# Editing a nanobody against a Mut7-C RNase domain protein

The starting design is a 120-residue nanobody for which modelling finds no reliable placement on its target, a Mut7-C RNase domain-containing protein from a Deltaproteobacteria bacterium. All structures and binding outcomes here are predictions, with no affinity measurements behind them.

Target sequence: MMREPEADAGDGRRFAVDRMMGRLARWLRVLGHDVAYGPHLVGRTLVACARREDRLLLTRDTHLLRDPHLPPHVFITSDDFRAQLREVAAAVPLGGRALLRRCLECNRLLEEVPRERARDRVPPFVWATNERFLTCPSCGRLYWPATHYAHMRQELTTLGLLPESATS

Starting nanobody: QVQLQESGGGLVQAGGSLRLSCAASGRTDSINTMAWFRQTPGKEREFVAAIFWFEDKILYADSVKGRLTISRGNAKNTVSLQMNVLKPDDTAVYYCAALSESILDYSEYWGQGTQVTVSS

This is the structural model for those sequences.
Amino acid sequence: MMREPEADAGDGRRFAVDRMMGRLARWLRVLGHDVAYGPHLVGRTLVACARREDRLLLTRDTHLLRDPHLPPHVFITSDDFRAQLREVAAAVPLGGRALLRRCLECNRLLEEVPRERARDRVPPFVWATNERFLTCPSCGRLYWPATHYAHMRQELTTLGLLPESATS
Amino acid sequence: QVQLQESGGGLVQAGGSLRLSCAASGRTDSINTMAWFRQTPGKEREFVAAIFWFEDKILYADSVKGRLTISRGNAKNTVSLQMNVLKPDDTAVYYCAALSESILDYSEYWGQGTQVTVSS
Repeated sequence: MMREPEADAGDGRRFAVDRMMGRLARWLRVLGHDVAYGPHLVGRTLVACARREDRLLLTRDTHLLRDPHLPPHVFITSDDFRAQLREVAAAVPLGGRALLRRCLECNRLLEEVPRERARDRVPPFVWATNERFLTCPSCGRLYWPATHYAHMRQELTTLGLLPESATS
Repeated sequence: QVQLQESGGGLVQAGGSLRLSCAASGRTDSINTMAWFRQTPGKEREFVAAIFWFEDKILYADSVKGRLTISRGNAKNTVSLQMNVLKPDDTAVYYCAALSESILDYSEYWGQGTQVTVSS
């Protein structure tokens, strides 16, 4: 299910992630998915979020499994985020879209920043070696896809979650 | 957690050559990019050249293309800057820099710099 990023439209599968799995949530955002995650997303609040927003529920809470009307979900058995990513990948396709579409902290869609306006907001090394910058409109965190994509792809490939030529 | 040490600076006549070296020590496994910058008094540091470790990619500032060459050094975790056909305008303190990145964090490391002086 791998395709060129920006042209494949949308965020793909949307998730609601249990508060206990913050690393998983951030990595799903790296892969371009819209991920609801926050300190309040536990128990009934998590389920309600998943149902209301039509999100695939990811949880380690066995008590939730007793609800016969639980929305679509994946029960995550491991406490290791790499294994958790593999569990999700076994259940639904991951990736196939642009990396770094969303802020890893805020889930907001990132916006372009003119390079000259990023100069004082990133390390000099980063500004000098990158031409394209994105910012979170909520928290102001900056991203630079050229090198962030390379490092993130390498990590995902090492984890077995991306093929070597996913972008081609 | 990464220390950078430059060497090879000095005085050289215009048209001459000089080779700078930078050795990285410490937690070097996390370094993804190494670069050279230079600075003259009263001006901001200027990018010169970079090697992207994982992408087998090299980037040069337009002002130095064809005259300066960045390469991996002979020793592990070392980069070099070969400087040919030097001009007085190349006079500056040359800094080695390294960038270490992970998904949510990055760290920028700088050497102390080495003076290059090109006499007319």

Numbering runs sequentially along each chain, without an antibody scheme. Each step edits the nanobody and compares the variant with the working design, the best so far.

## Step 1

Is the Glu55Tyr + Ile103Leu + Leu104Arg variant predicted to bind less well than the working design?

Result: No, about as well. Neither molecule docks convincingly, so these changes to the binding loops CDR2 and CDR3 have no contacts to interpret. The starting design stays.

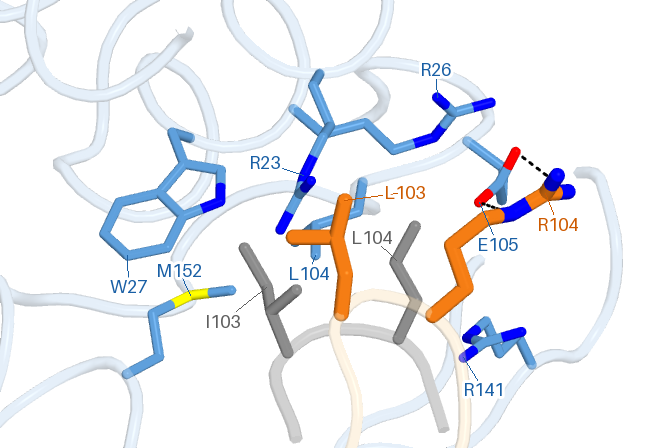
Ile103Leu + Leu104Arg near target Arg26, Trp27 and Arg141, with old side chains gray, new ones orange and target residues blue. Here and below, any dashes link polar atoms that lie close in one sampled model; some don't hold up in repeat predictions, and the text doesn't count them.

## Step 2

Is Glu55Asp + Glu101Gln expected to enhance or reduce affinity?

Result: Expected to enhance it. A pose emerges in which CDR3's Gln101 hydrogen-bonds to target Trp144 and packs against it and His148. A neutral amide may suit these rings better than a charged carboxylate. Asp55 makes no consistent contact, though its contribution is not tested separately. Both edits carry forward.

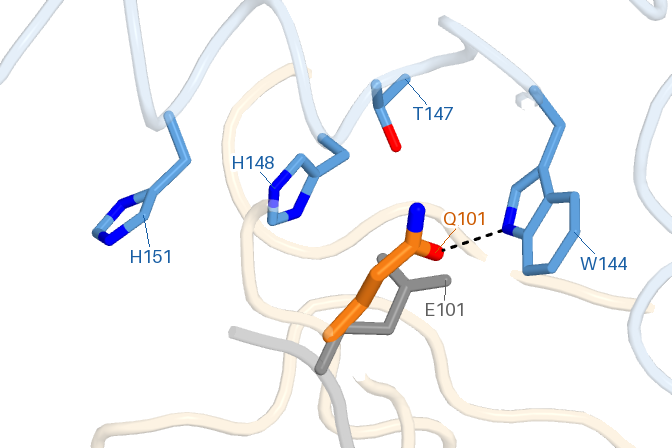
Glu101Gln beside target Trp144, Thr147, His148 and His151.

## Step 3

If built, would Thr33Gln + Phe54Asn + Ser102Gln beat the working design at binding?

Result: Probably not; it is predicted to fall short. Beforehand, CDR1's Thr33 rests on target Phe125, CDR2's Phe54 grazes His151 and Gln154, and CDR3's Ser102 brushes His148. The variant has no dependable pose and is dropped. A longer side chain at 33 may crowd Phe125.

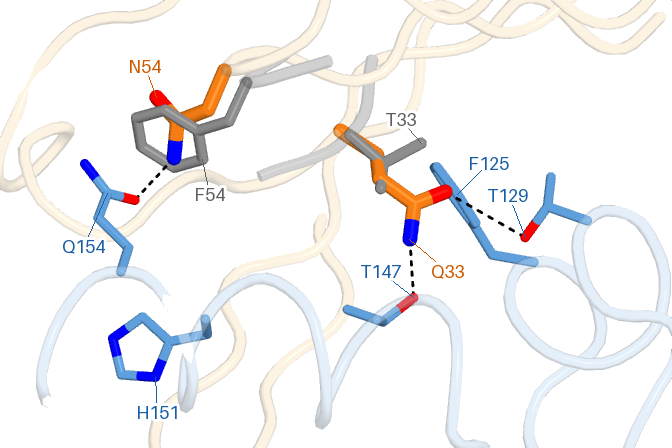
Thr33Gln + Phe54Asn near target Phe125, His151 and Gln154.

## Step 4

Which way does predicted affinity move with Leu104Gln + Tyr106Phe + Glu108Trp?

Result: Sharply downward. In the working design's CDR3, Leu104 packs against target Arg26, Leu104 and Arg141, Tyr106 lies against Pro123 and Trp144, and Glu108 skims Pro123 and Phe125. The pose is lost, perhaps through polarity at 104, the missing hydroxyl at 106 or bulk at 108. None is kept.

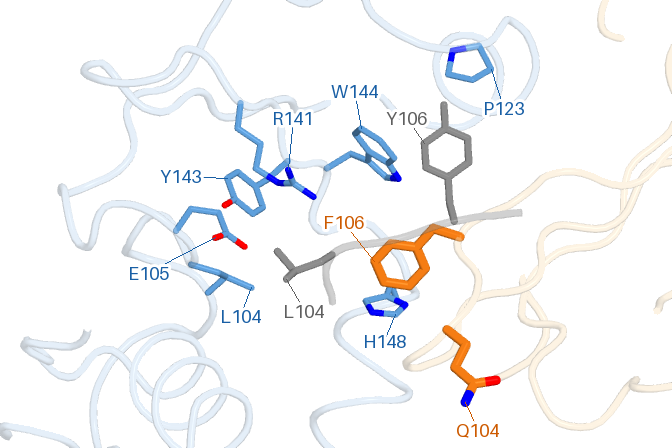
Tyr106Phe + Leu104Gln laid onto the earlier design's pose, near target Leu104, Pro123, Arg141 and Trp144.

## Step 5

With Leu99Arg + Ser102Ala swapped in, is the nanobody expected to hold on any differently?

Result: Yes, its modelled hold weakens. CDR3's Leu99 covers target Phe125 and Val126, while Ser102 only brushes His148. With the edits, no clear pose remains, possibly because a long, positive arginine fits that patch poorly. The working design stands.

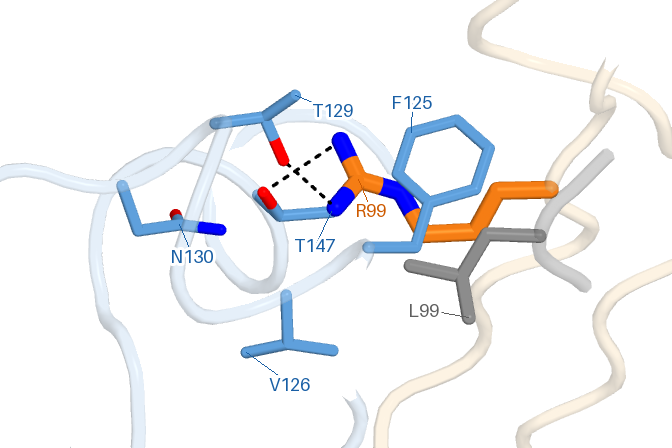
Leu99Arg near target Phe125, Val126 and Thr129.

## Step 6

True or false: Thr33Gly + Leu99Glu would cost some predicted binding.

Result: False; it gains. Gly33 retains only a faint touch on target Phe125, and Glu99 keeps Phe125 but releases Val126. Elsewhere, nanobody Phe52 gains Phe125, Tyr106 gains Val126, and framework Glu44 forms a salt bridge with target Arg119. Removing the side chain at 33 may let the nanobody settle differently, but neither edit is isolated. Both carry forward.

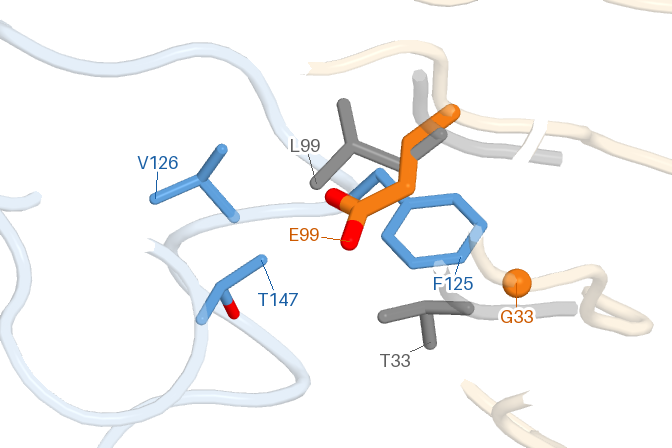
Leu99Glu + Thr33Gly near target Phe125, Val126 and Thr147.

## Step 7

Is Leu59Thr + Ala97Trp + Gln101Leu predicted to bind less well than the working design?

Result: Yes, much less well. Before editing, CDR2's Leu59 meets target Thr129, CDR3's Ala97 sits against Phe125, and Gln101 hydrogen-bonds to Trp144 and His148. Leucine cannot make those side-chain bonds, and tryptophan may be too large at 97. The variant has no reliable placement and is discarded.

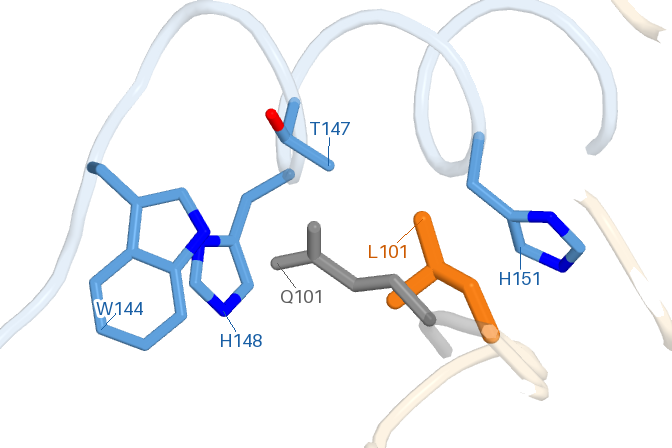
Gln101Leu beside target Trp144, Thr147 and His148.

## Step 8

Should Leu59Phe + Glu99Tyr + Tyr106Gln raise or lower affinity?

Result: It is expected to lower it greatly. The original residues touch target Thr129, Phe125 and the Pro123, Val126 and Trp144 cluster, respectively. The variant fails to dock convincingly, perhaps because glutamine cannot replace tyrosine's broad ring. The edits are set aside.

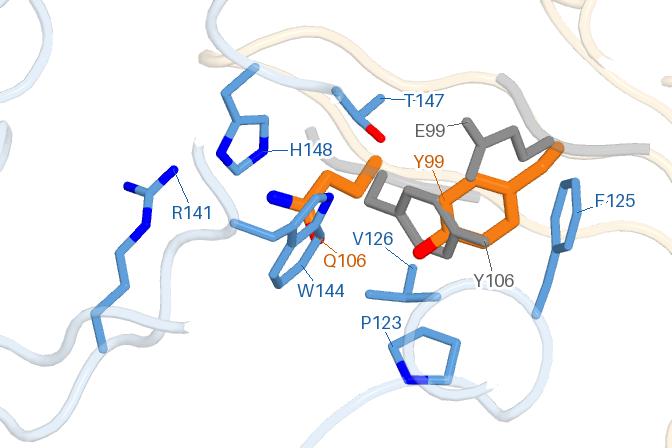
Tyr106Gln + Glu99Tyr near target Pro123, Phe125, Val126 and Trp144.

## Step 9

Would Ala98Lys + Glu99Ser, once made, outbind the working design?

Result: Probably not; the prediction falls far short. In CDR3, Ala98 grazes target Phe125 and Glu99 packs against it. The edits add bulk at 98, shorten 99 and make the loop more positive, any of which might explain the vanished pose. Neither is kept.

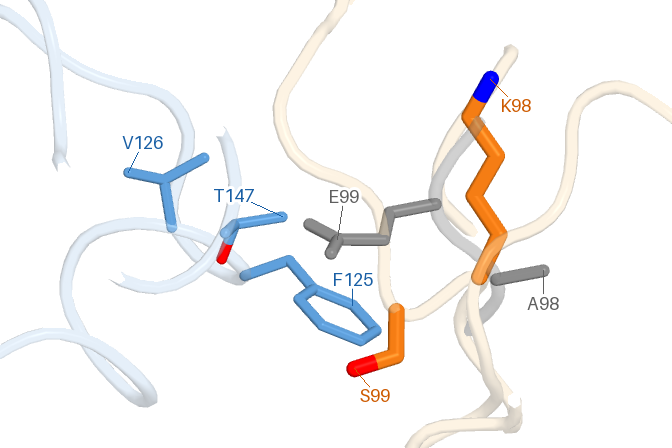
Glu99Ser + Ala98Lys laid onto the earlier design's pose, near target Phe125 and Val126.

## Step 10

Where does computed affinity go with Phe52Ile + Ser102Tyr?

Result: It stays about level. At CDR2 position 52, isoleucine keeps target Phe125 but loses Thr129. Tyr102 reaches farther than serine, toward target residues including Arg23, Trp27 and Phe81, yet only grazes them. Other changes seem to cancel: nanobody Phe37 gains Pro124, for example, while Ile103 loses Met152. The working design stays.

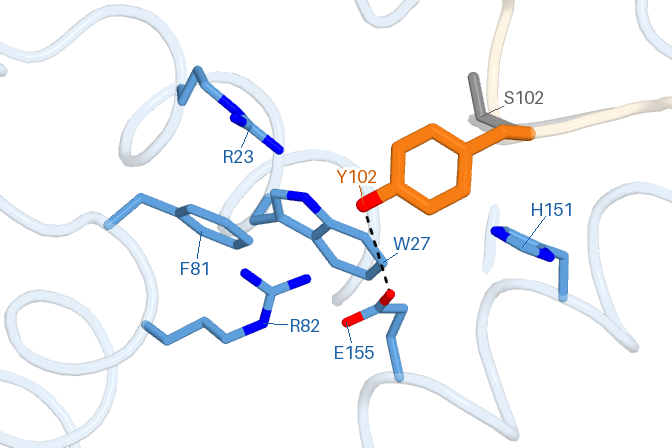
Ser102Tyr near target Arg23, Trp27, Phe81 and His151.

## Step 11

Does swapping in Glu99Asp + Tyr106Ile change the predicted grip?

Result: Yes, it loosens greatly. Asp99 still meets target Phe125, but Ile106 keeps only Trp144, giving up Pro123 and Val126. Nanobody Gln101 also loses its hydrogen bond to His148. Isoleucine seems too short to span the tyrosine's site, though Asp99 may share responsibility. Both edits are dropped.

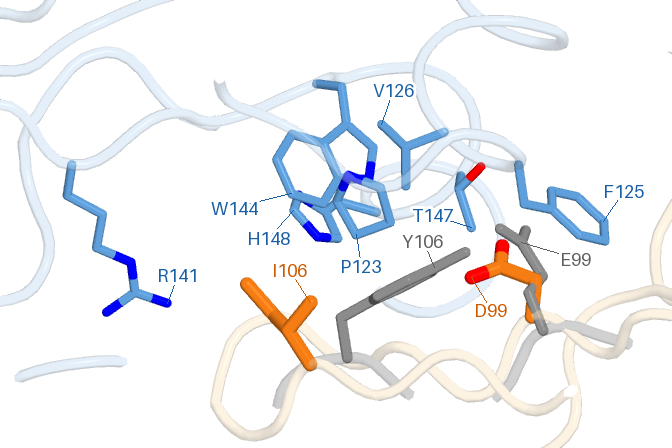
Tyr106Ile + Glu99Asp near target Pro123, Phe125, Val126 and Trp144.

## Step 12

True or false: Asn32Ser + Phe54Ile + Leu104Phe is expected to sacrifice some binding.

Result: False; predicted binding improves. Nanobody Leu104 packs only against target Arg26 in the preceding pose. Phe104 adds target Trp27, Val30 and Leu104 and preserves the backbone hydrogen bond to Arg141, plausibly filling a hydrophobic hollow.

Ile54 keeps phenylalanine's contacts with target Ala150, His151 and Gln154, while CDR1 position 32 trades a light touch on Thr147 for one on His151. Nanobody Gln101 and Ile103 also gain packing against His151. The edits share the credit and all carry forward.

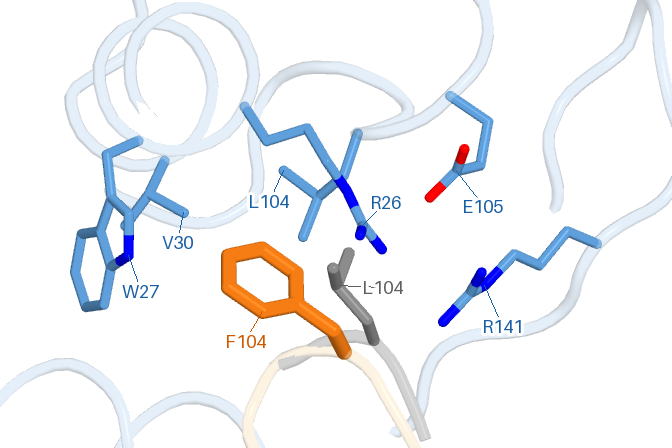
Leu104Phe among target Arg26, Trp27, Val30, Leu104 and Arg141.

## Step 13

Is Glu99Tyr + Tyr106Leu modelled as a weaker binder than the working design?

Result: Yes, far weaker. Tyr99 keeps target Phe125, and Leu106 keeps Pro123 and Trp144 but loses Val126. Nanobody Ala97 and Glu108 come off Phe125, while Phe37 and Trp110 gain Pro124, suggesting a less favorable seating. The edits are not retained.

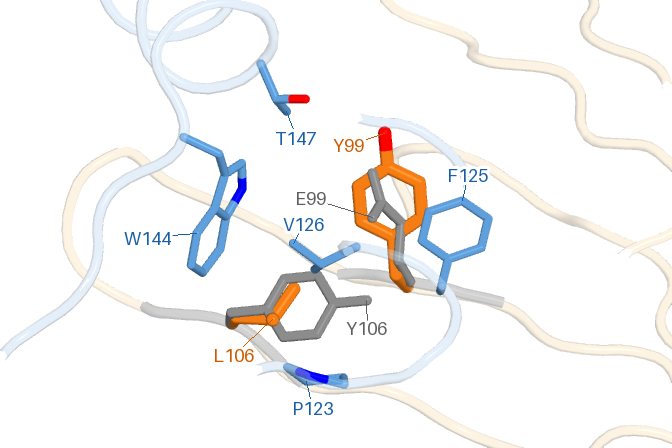
Tyr106Leu + Glu99Tyr near target Pro123, Phe125, Val126 and Trp144.

## Step 14

Is Ser102Thr + Ser107Val expected to strengthen or weaken affinity?

Result: Neither. Ser102 brushes target His148 and His151, and threonine brushes only His148. Position 107 has no lasting contact either way. Both CDR3 positions appear peripheral, and the working design stays.

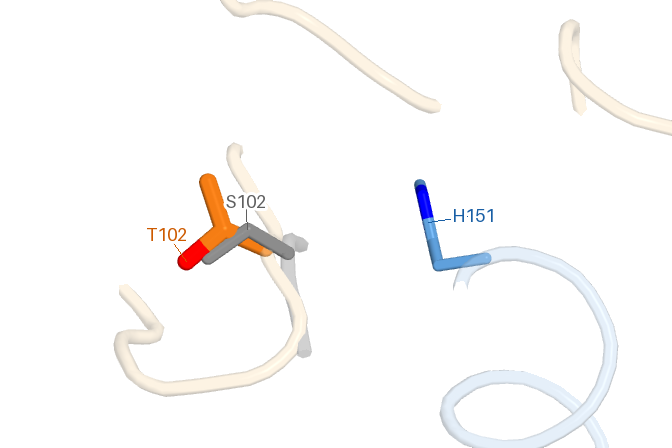
Ser102Thr beside target His151.

## Step 15

Assuming Ala98Val + Glu99Pro + Phe104Met were built, would it bind better than the working design?

Result: Probably not; it is predicted to bind far worse. Positions 98 and 99 keep their contacts with target Phe125. Met104 retains target Arg26, Leu104 and the Arg141 backbone bond and adds Glu105, but loses Trp27 and Val30. Nanobody Ile103 loses His151. Reduced aromatic packing may matter, as may proline's constraint on the loop. The variant is dropped.

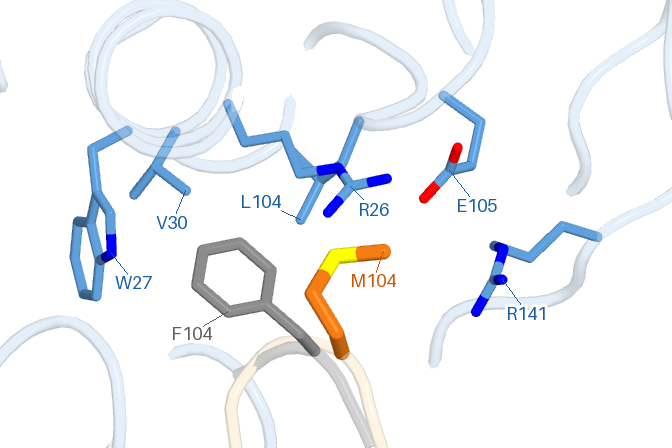
Phe104Met among target Arg26, Trp27, Val30, Leu104 and Glu105.

## What does this target want from a binder?

The best design comes from step 12 and carries Asn32Ser + Thr33Gly + Phe54Ile + Glu55Asp + Leu99Glu + Glu101Gln + Leu104Phe. It is predicted to bind far better than the start, with moderate confidence in its interface.

Final nanobody: QVQLQESGGGLVQAGGSLRLSCAASGRTDSISGMAWFRQTPGKEREFVAAIFWIDDKILYADSVKGRLTISRGNAKNTVSLQMNVLKPDDTAVYYCAAESQSIFDYSEYWGQGTQVTVSS

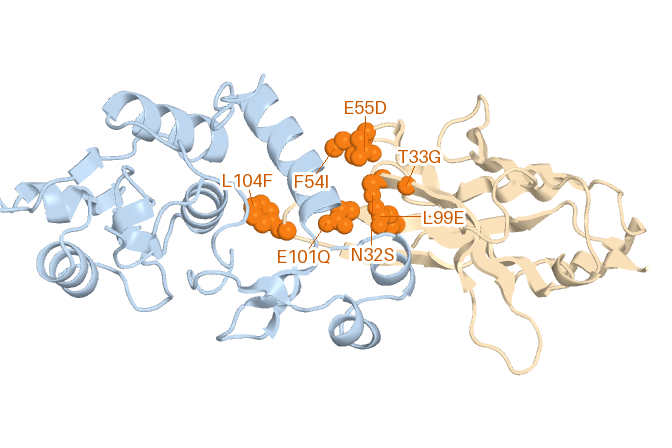
The whole final complex, with the target pale blue, the nanobody pale orange and side chains that differ from the start as orange spheres.

The predictions favor enclosing target Phe125 with small nanobody residues (Ala35, Ala97), aromatic rings (Phe37, Phe52) and the glutamates at 99 and 108. Nearby, nanobody Phe47 and Leu59 cover target Thr129, and Glu44 pairs with Arg119.

In CDR3, they favor an amide at 101 to hydrogen-bond with target Trp144 and His148, an aromatic ring at 104 against Trp27 and Val30, and tyrosine at 106 spanning Pro123, Val126 and Trp144. Hydrophobic side chains at 54 and 103 flank target His151, while nanobody positions 102 and 107 appear tolerant.

They argue against replacing Tyr106, Glu99 or Gln101, and against adding bulk at 33, 97 or 98. Because the edits always come in groups, these preferences remain inferences about individual positions.